# Designing a nanobody against a Paenibacillus YmaF family protein

The target is a YmaF family protein from Paenibacillus, possibly a single domain of it.

Target sequence: MDKESAMPQQKVREQPAHAHFYRAVTSVSLGHSHILEFYVYPANGDAYDGHQHNYQGHTMVNRGHFHRVIGTTGPAIPLPDGSHIHEVYDRVDDEPFSFQGGYYSTETGIPRHEHTFEGPTGPGIGYWPPGW

The binder is a 120-residue nanobody (VHH).

Starting sequence: QVQLQESGGGLVQAGGSLRLSCAASGSIFSINSMGWYRQAPGKQRELVAAINNRGRAFYANSVKGRFTISRDNAANTVYLQMNSLKPEDTAVYYCNVYVITPDLGFEDYWGQGTQVTVSS

Backbone model:
């Protein structure tokens, strides 16, 4: 619970809640790559406060498996139009998984391996994401 | 429960150097991002540097080229080497750590702050 004792008359300095969409193709490892798409978790912040977003998800399936991801973006980078983006630079969990009828488990037929991913998020979206 | 122990602040002449350290201890499943923010009197807290668990560093433009962030994952410690210090670097510096919990949630922790004062 944030009680704003410093500036009680204004909410202008409150940093609006928002998220970003992220899409990348991972690096090639063992002859393949994966598409990775996720929204970062919402955070309060603006283009200038250096805030970061946490993220969690998994790659799309390729070659019968996917990888989990968990991490944190770089800090906000302002854009000239007043919006902002975040740099992402990370790697997937090295354990391969496959989906099995509503469940998933380690894909034991594929060795553990890594893929890296990098690039910017899209700009901030929604102070109040629809359907929340 | 995670505790952060900051050290390395103090008074230094312009052009000088300081090295900040922040060690995380306690019940730690995994540390994701570590970093440093600063706040001068009457100003908004601002990012100085952050480093992710893959070693990628991010810097505020005002410190790029003068400050270097690094981490020792075995010691759960983040460092900030501050060179070519200027009076405008005077601030309380706060360590910030994002922790991944065993249920794959996130928690963030902040240090109590350490004063850096750069005299002209």
């Amino acid at each position: 619970m944030d009680k704003e004792s410093a500036m009680p008359q204004q909410k202008v300095r409150e940093q609006p809640a928002h998220a970003h969409f992220y899409r990348a193709v991972t690096s090639v490892s063992l002859g393949h790559s994966h598409i990775l798409e996720f929204y970062v978790y919402p955070a309060n912040g603006d283009a200038y406060d250096g805030h970061q977003h946490n993220y969690q998800g998994h790659t799309m399936v390729n070659r019968g498996h996917f990888h989990r991801v968990i991490g944190t973006t770089g800090p906000a980078i302002p854009l000239p139009d007043g919006s902002h983006i975040h740099e992402v630079y990370d790697r997937v969990d090295d354990e391969p998984f496959s989906f099995q009828g509503g469940y998933y488990s380690t894909e034991t037929g594929i060795p553990r391996h890594e893929h890296t991913f990098e690039g910017p998020t899209g700009p901030g979206i929604g102070y109040w994401p629809p359907g929340w | 429960q995670v505790q952060l122990q900051e050290s390395g602040g103090g008074l230094v002449q312009a052009g000088g150097s300081l090295r900040l350290s922040c060690a995380a201890s306690g019940s730690i499943f995994s540390i994701n991002s570590m970093g440093w923010y600063r706040q001068a009197p009457g100003k908004q807290r601002e990012l100085v540097a952050a480093i992710n668990n893959r070693g990628r560093a991010f810097y505020a433009n005002s410190v790029k080229g003068r400050f270097t962030i690094s981490r020792d994952n075995a010691a759960n410690t983040v460092y900030l080497q501050m060179n070519s210090l200027k009076p405008e670097d005077t601030a309380v510096y706060y360590c910030n750590v994002y922790v991944i919990t065993p249920d794959l949630g996130f928690e963030d922790y902040w240090g109590q702050g350490t004063q850096v004062t750069v005299s002209s």

The site spans target strands bearing N54, Q56, I70, T72, E87 and Y89, along with loop residues such as Y41, Q52 and P75. Numbering is sequential along each chain and follows no antibody scheme. All structures and outcomes are computed, so experiments might show different effects. Each variant is built on and compared with the baseline, the best design so far.

## L104->E

Binder L104, in CDR3, only grazes target Q56 and I70. Is binding gained or reduced with L104->E?

Prediction: Gained, by a large margin. E104 hydrogen-bonds to target Q56 and packs against I70. Elsewhere the binder adds packing on target T72 and P75 but loses a hydrogen bond to G71. Glutamate probably suits this partly polar patch better than leucine. This variant becomes the baseline.

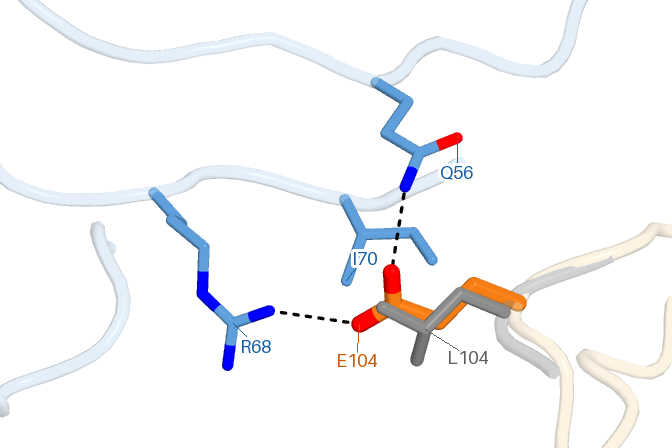
L104->E, with the old side chain gray, the new one orange, and target Q56, R68 and I70 blue. Each close-up shows one of several predicted models, with close polar atoms joined by dashes; the text follows the consensus of the predictions, so the two can differ.

## R56->E

Binder R56, in CDR2, forms a salt bridge with target E87 and rests on Y89. Statement: R56->E would impair recognition of the target. True?

Prediction: True, recognition would be severely impaired. No reliable pose emerges, plausibly because reversing the charge turns attraction to target E87 into repulsion. The baseline stays.

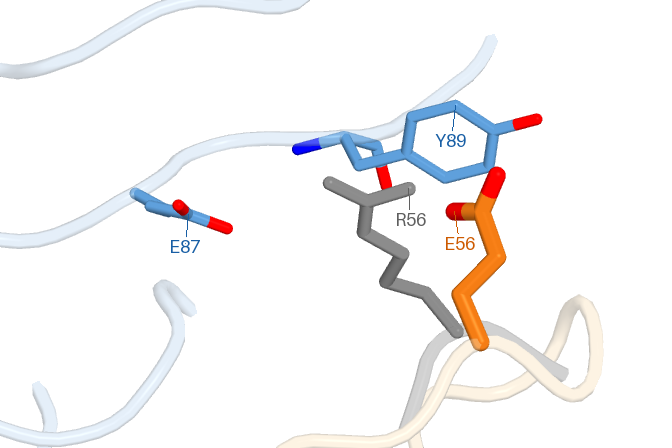
R56->E laid onto the baseline pose, beside target E87 and Y89.

## F58->L

Binder F58, in CDR2, lies against target G74, P75 and E87. Does F58->L strengthen binding?

Prediction: No, binding gets much weaker. The variant cannot be placed with confidence. Leucine is also hydrophobic, but likely cannot cover this surface as a flat ring does. F58 is retained.

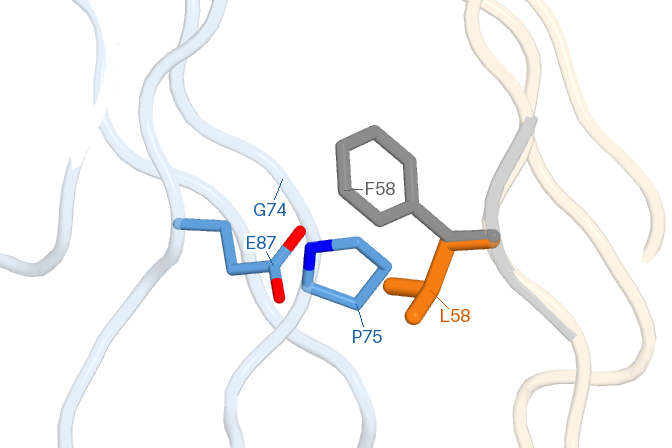
F58->L overlaid on the baseline pose, with target G74, P75 and E87.

## Y98->F

Binder Y98, in CDR3, packs against target Q52 and T72. Does Y98->F improve binding, or is it a liability?

Prediction: It's a serious liability. The bound arrangement becomes uncertain. Only the hydroxyl is removed, which suggests that these polar neighbours need a polar partner. The substitution is dropped.

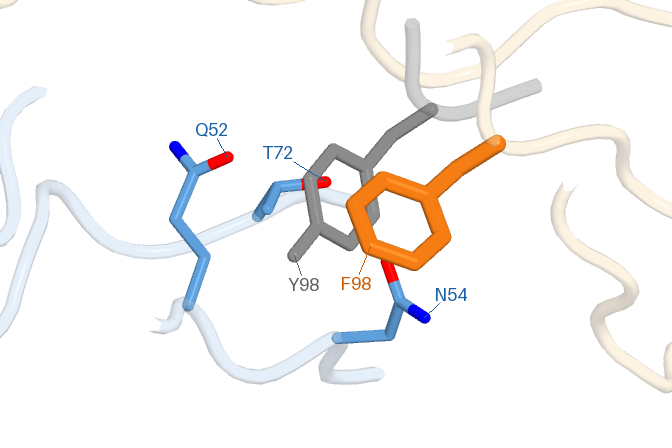
Y98->F near target Q52, N54 and T72.

## A50->F and F106->A

Binder A50, in CDR2, touches target P75, while binder F106, in CDR3, sits against target Y41, N54 and I70. Is binding gained or reduced with A50->F and F106->A?

Prediction: Greatly reduced. No dependable pose is found. Crowding at binder position 50 or loss of the ring at 106 could be responsible, but the effects cannot be separated. Neither is kept.

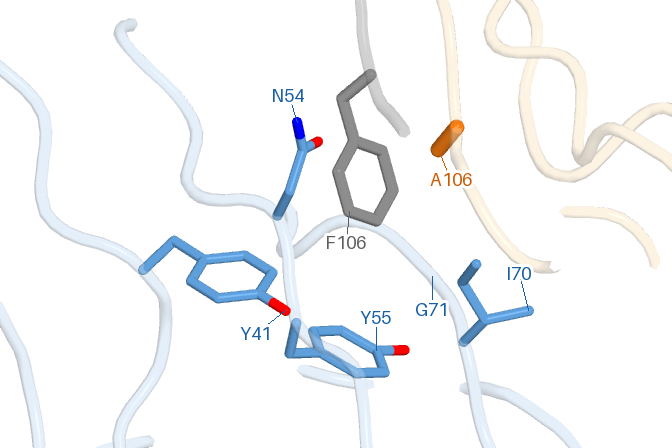
F106->A with target Y41, N54 and I70 among its neighbours.

## Y98->Q

The baseline still has Y98 lying on target Q52 and T72. Statement: Y98->Q would impair recognition. True?

Prediction: True, recognition would be impaired. Q98 hydrogen-bonds to target N54 and T72, but binder N32 and S33 lose their packing on T72, and S33 its hydrogen bond to target Q52. The new bonds apparently cannot replace the ring and these CDR1 contacts. Y98 stays.

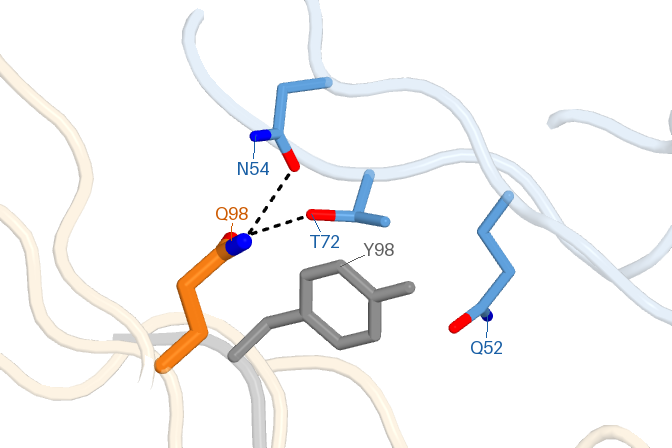
Y98->Q beside target Q52, N54 and T72.

## D108->Q

Binder D108, in CDR3, makes no lasting contact with the target. Does D108->Q strengthen binding?

Prediction: No, binding gets far weaker. The complex has no trustworthy pose, a result the contacts do not explain. Aspartate might support the shape of CDR3 or contribute through its charge. The baseline is unchanged.

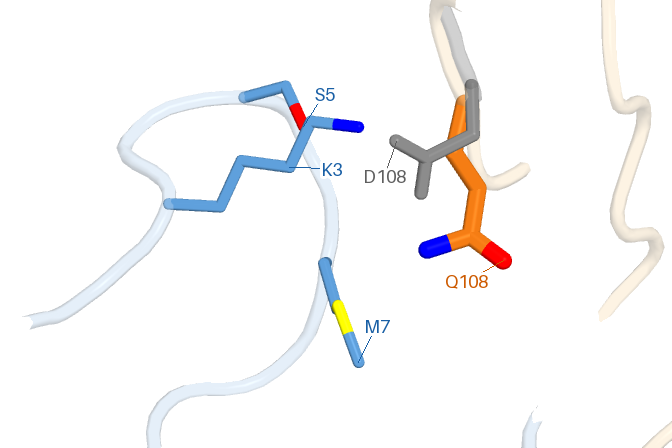
D108->Q laid onto the baseline pose, with target K3, S5 and M7.

## F58->Y

The ring of binder F58 covers target G74, P75 and E87. Does F58->Y improve binding, or is it a liability?

Prediction: It improves binding. Y58 preserves that packing and adds a hydrogen bond to target E87, although binder N32 and A50 lose their packing on target T72 and P75, respectively. The likely benefit is a polar group gained without giving up the ring. Y58 joins E104 in the baseline.

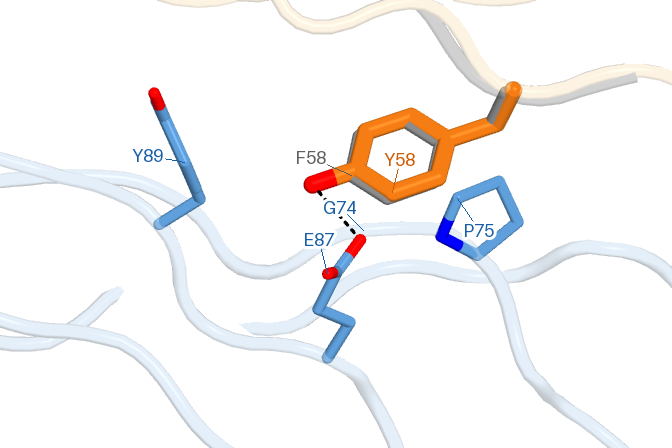
F58->Y against target G74, P75, E87 and Y89.

## Y98->K

In the updated baseline, binder Y98 still contacts target Q52 and T72. Is binding gained or reduced with Y98->K?

Prediction: Reduced. K98 touches target Q52 but not T72, and binder S33 loses its hold on both. A new contact between binder W110 and target M7 does not compensate. A flexible chain seems a poor substitute for tyrosine's broad ring, and Y98 remains.

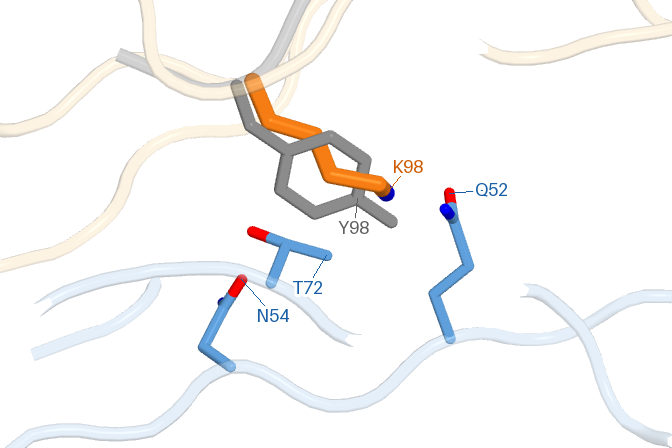
Y98->K next to target Q52, N54 and T72.

## R56->G

Binder R56 pairs with target E87 and leans on Y89. Statement: R56->G would impair recognition. True?

Prediction: True, and severely. No convincing pose remains. Glycine brings no opposing charge, so losing arginine's contacts, perhaps with added loop flexibility, appears damaging in itself. The baseline stands.

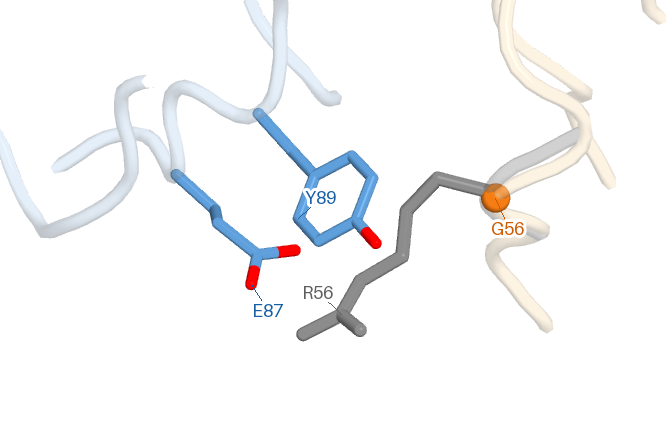
R56->G overlaid on the baseline pose, near target E87 and Y89.

## S33->Q and F106->S

Binder S33, in CDR1, hydrogen-bonds to target Q52 and touches T72. Binder F106 covers target Y41, N54 and I70. Do S33->Q and F106->S strengthen binding?

Prediction: No, binding gets much weaker. The binder's placement is uncertain. Glutamine may be too long for its space, and serine too small to replace a ring, but neither is tested alone. Both are discarded.

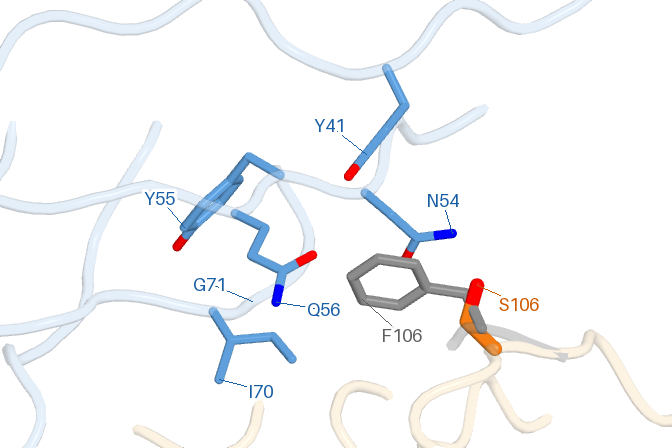
F106->S laid onto the baseline pose, with target residues including Y41, N54 and I70.

## S33->D and F106->W

Binder S33 again starts against target Q52 and T72, and binder F106 against target Y41, N54 and I70. Does combining S33->D with F106->W improve binding, or is it a liability?

Prediction: It's a major liability. Again no pose is reliable. Burying a charge at binder position 33, fitting a larger ring at 106, or both may be costly. Neither substitution carries forward.

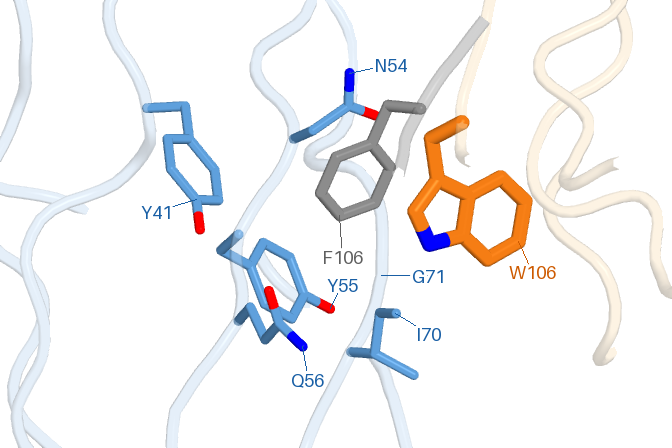
F106->W overlaid on the baseline pose, with target residues including Y41, N54 and I70.

## E104->Q

In the current baseline, binder E104 hydrogen-bonds to target Q56, packs against I70 and forms a salt bridge with R68. Is binding gained or reduced with E104->Q?

Prediction: Sharply reduced. The pose shifts, and Q104 retains only the hydrogen bond to target Q56. Since glutamine is nearly the same size, the negative charge is probably what matters. E104 is kept.

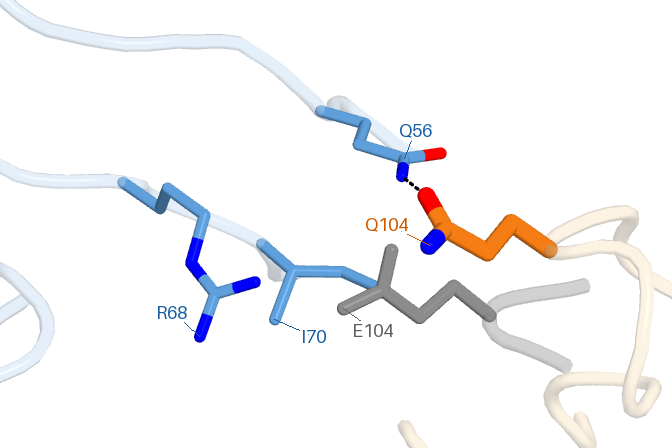
E104->Q beside target Q56, R68 and I70.

## I28->T and R54->L

Binder I28, in CDR1, has no persistent target contact. Binder R54, in CDR2, presses against target R91, bringing like charges together. Statement: I28->T with R54->L would impair recognition. True?

Prediction: Not true; recognition would improve. L54 packs against target Y89, D90 and R91, while T28 stays off the interface. Binder A50 regains target P75, and binder R56 now pairs with target E118. Relief of charge repulsion is a plausible cause, though neither substitution is isolated. Both enter the baseline.

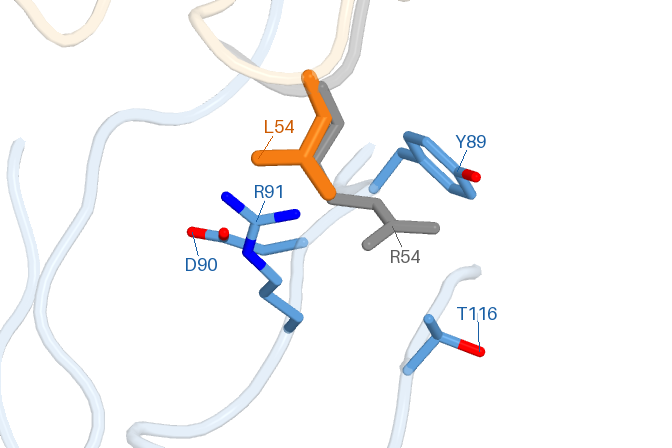
R54->L with target Y89, D90, R91 and T116.

## R56->I

Binder R56 now has a salt bridge to target E118 and still rests on Y89. Does R56->I strengthen binding?

Prediction: No, binding gets weaker. I56 keeps the contact with target Y89 but forms no salt bridge, and binder A50 loses target P75. Packing alone seems to do only part of arginine's job. R56 stays.

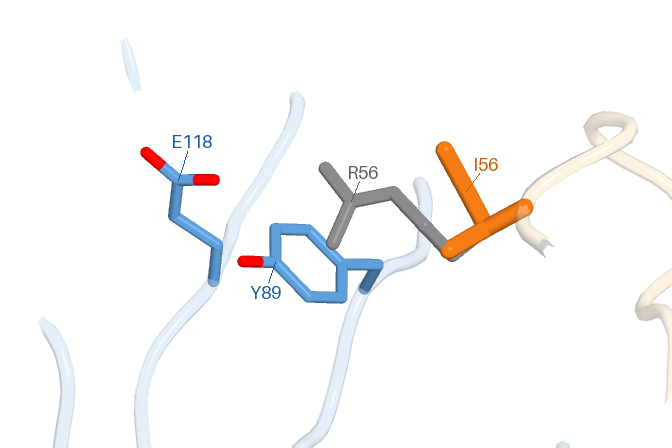
R56->I near target Y89 and E118.

## Y58->M

Binder Y58 lies on target G74, P75 and E87, without the E87 hydrogen bond in this baseline. Does Y58->M improve binding, or is it a liability?

Prediction: It's a liability. M58 touches target P75 and I77 but leaves G74 and E87, while binder R56 gains packing on E87. As with leucine, the missing ring is the likely cause. Y58 is retained.

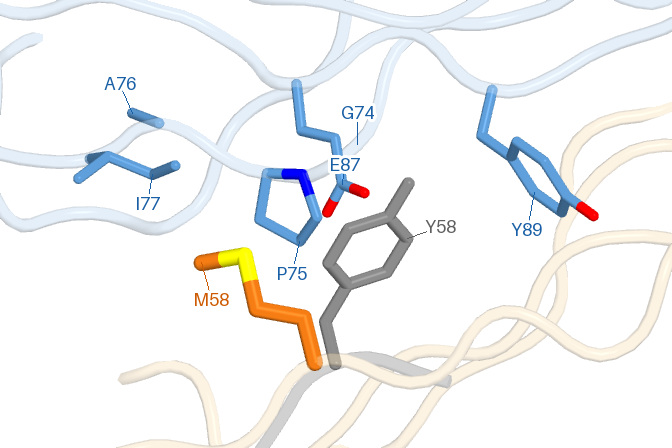
Y58->M beside target residues including G74, P75, I77 and E87.

## The final design

The best design carries I28->T, R54->L, F58->Y and L104->E. It is predicted to bind far better than the start, with a confidently modelled interface.

Final sequence: QVQLQESGGGLVQAGGSLRLSCAASGSTFSINSMGWYRQAPGKQRELVAAINNLGRAYYANSVKGRFTISRDNAANTVYLQMNSLKPEDTAVYYCNVYVITPDEGFEDYWGQGTQVTVSS

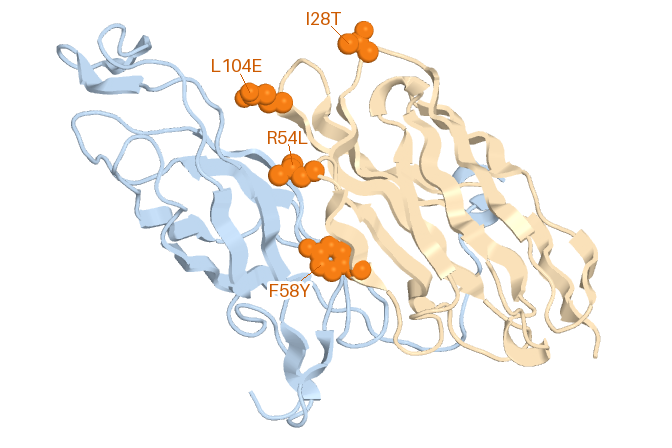
The final complex, with the target pale blue, the binder pale orange and the substituted side chains as orange spheres.

## What this target wants from a binder

In CDR3, the predictions favor glutamate at 104, facing target Q56, R68 and I70, and tyrosine at 98, which packs against target Q52 and T72 and hydrogen-bonds to the Q52 backbone in the final model. They also favor keeping binder D108, for reasons that remain unclear.

In CDR2, they favor arginine at 56, within reach of target E87 or E118, and an aromatic ring at 58, preferably tyrosine, over target G74 and P75. An uncharged leucine at binder position 54 appears to suit the area around target R91, and the binder's small S33 and aromatic F106 seem worth preserving, though the evidence for all three comes from paired substitutions.

The predictions argue against placing like charges together, removing salt bridges, trading interface rings for aliphatic chains, or stripping the hydroxyl from binder Y98.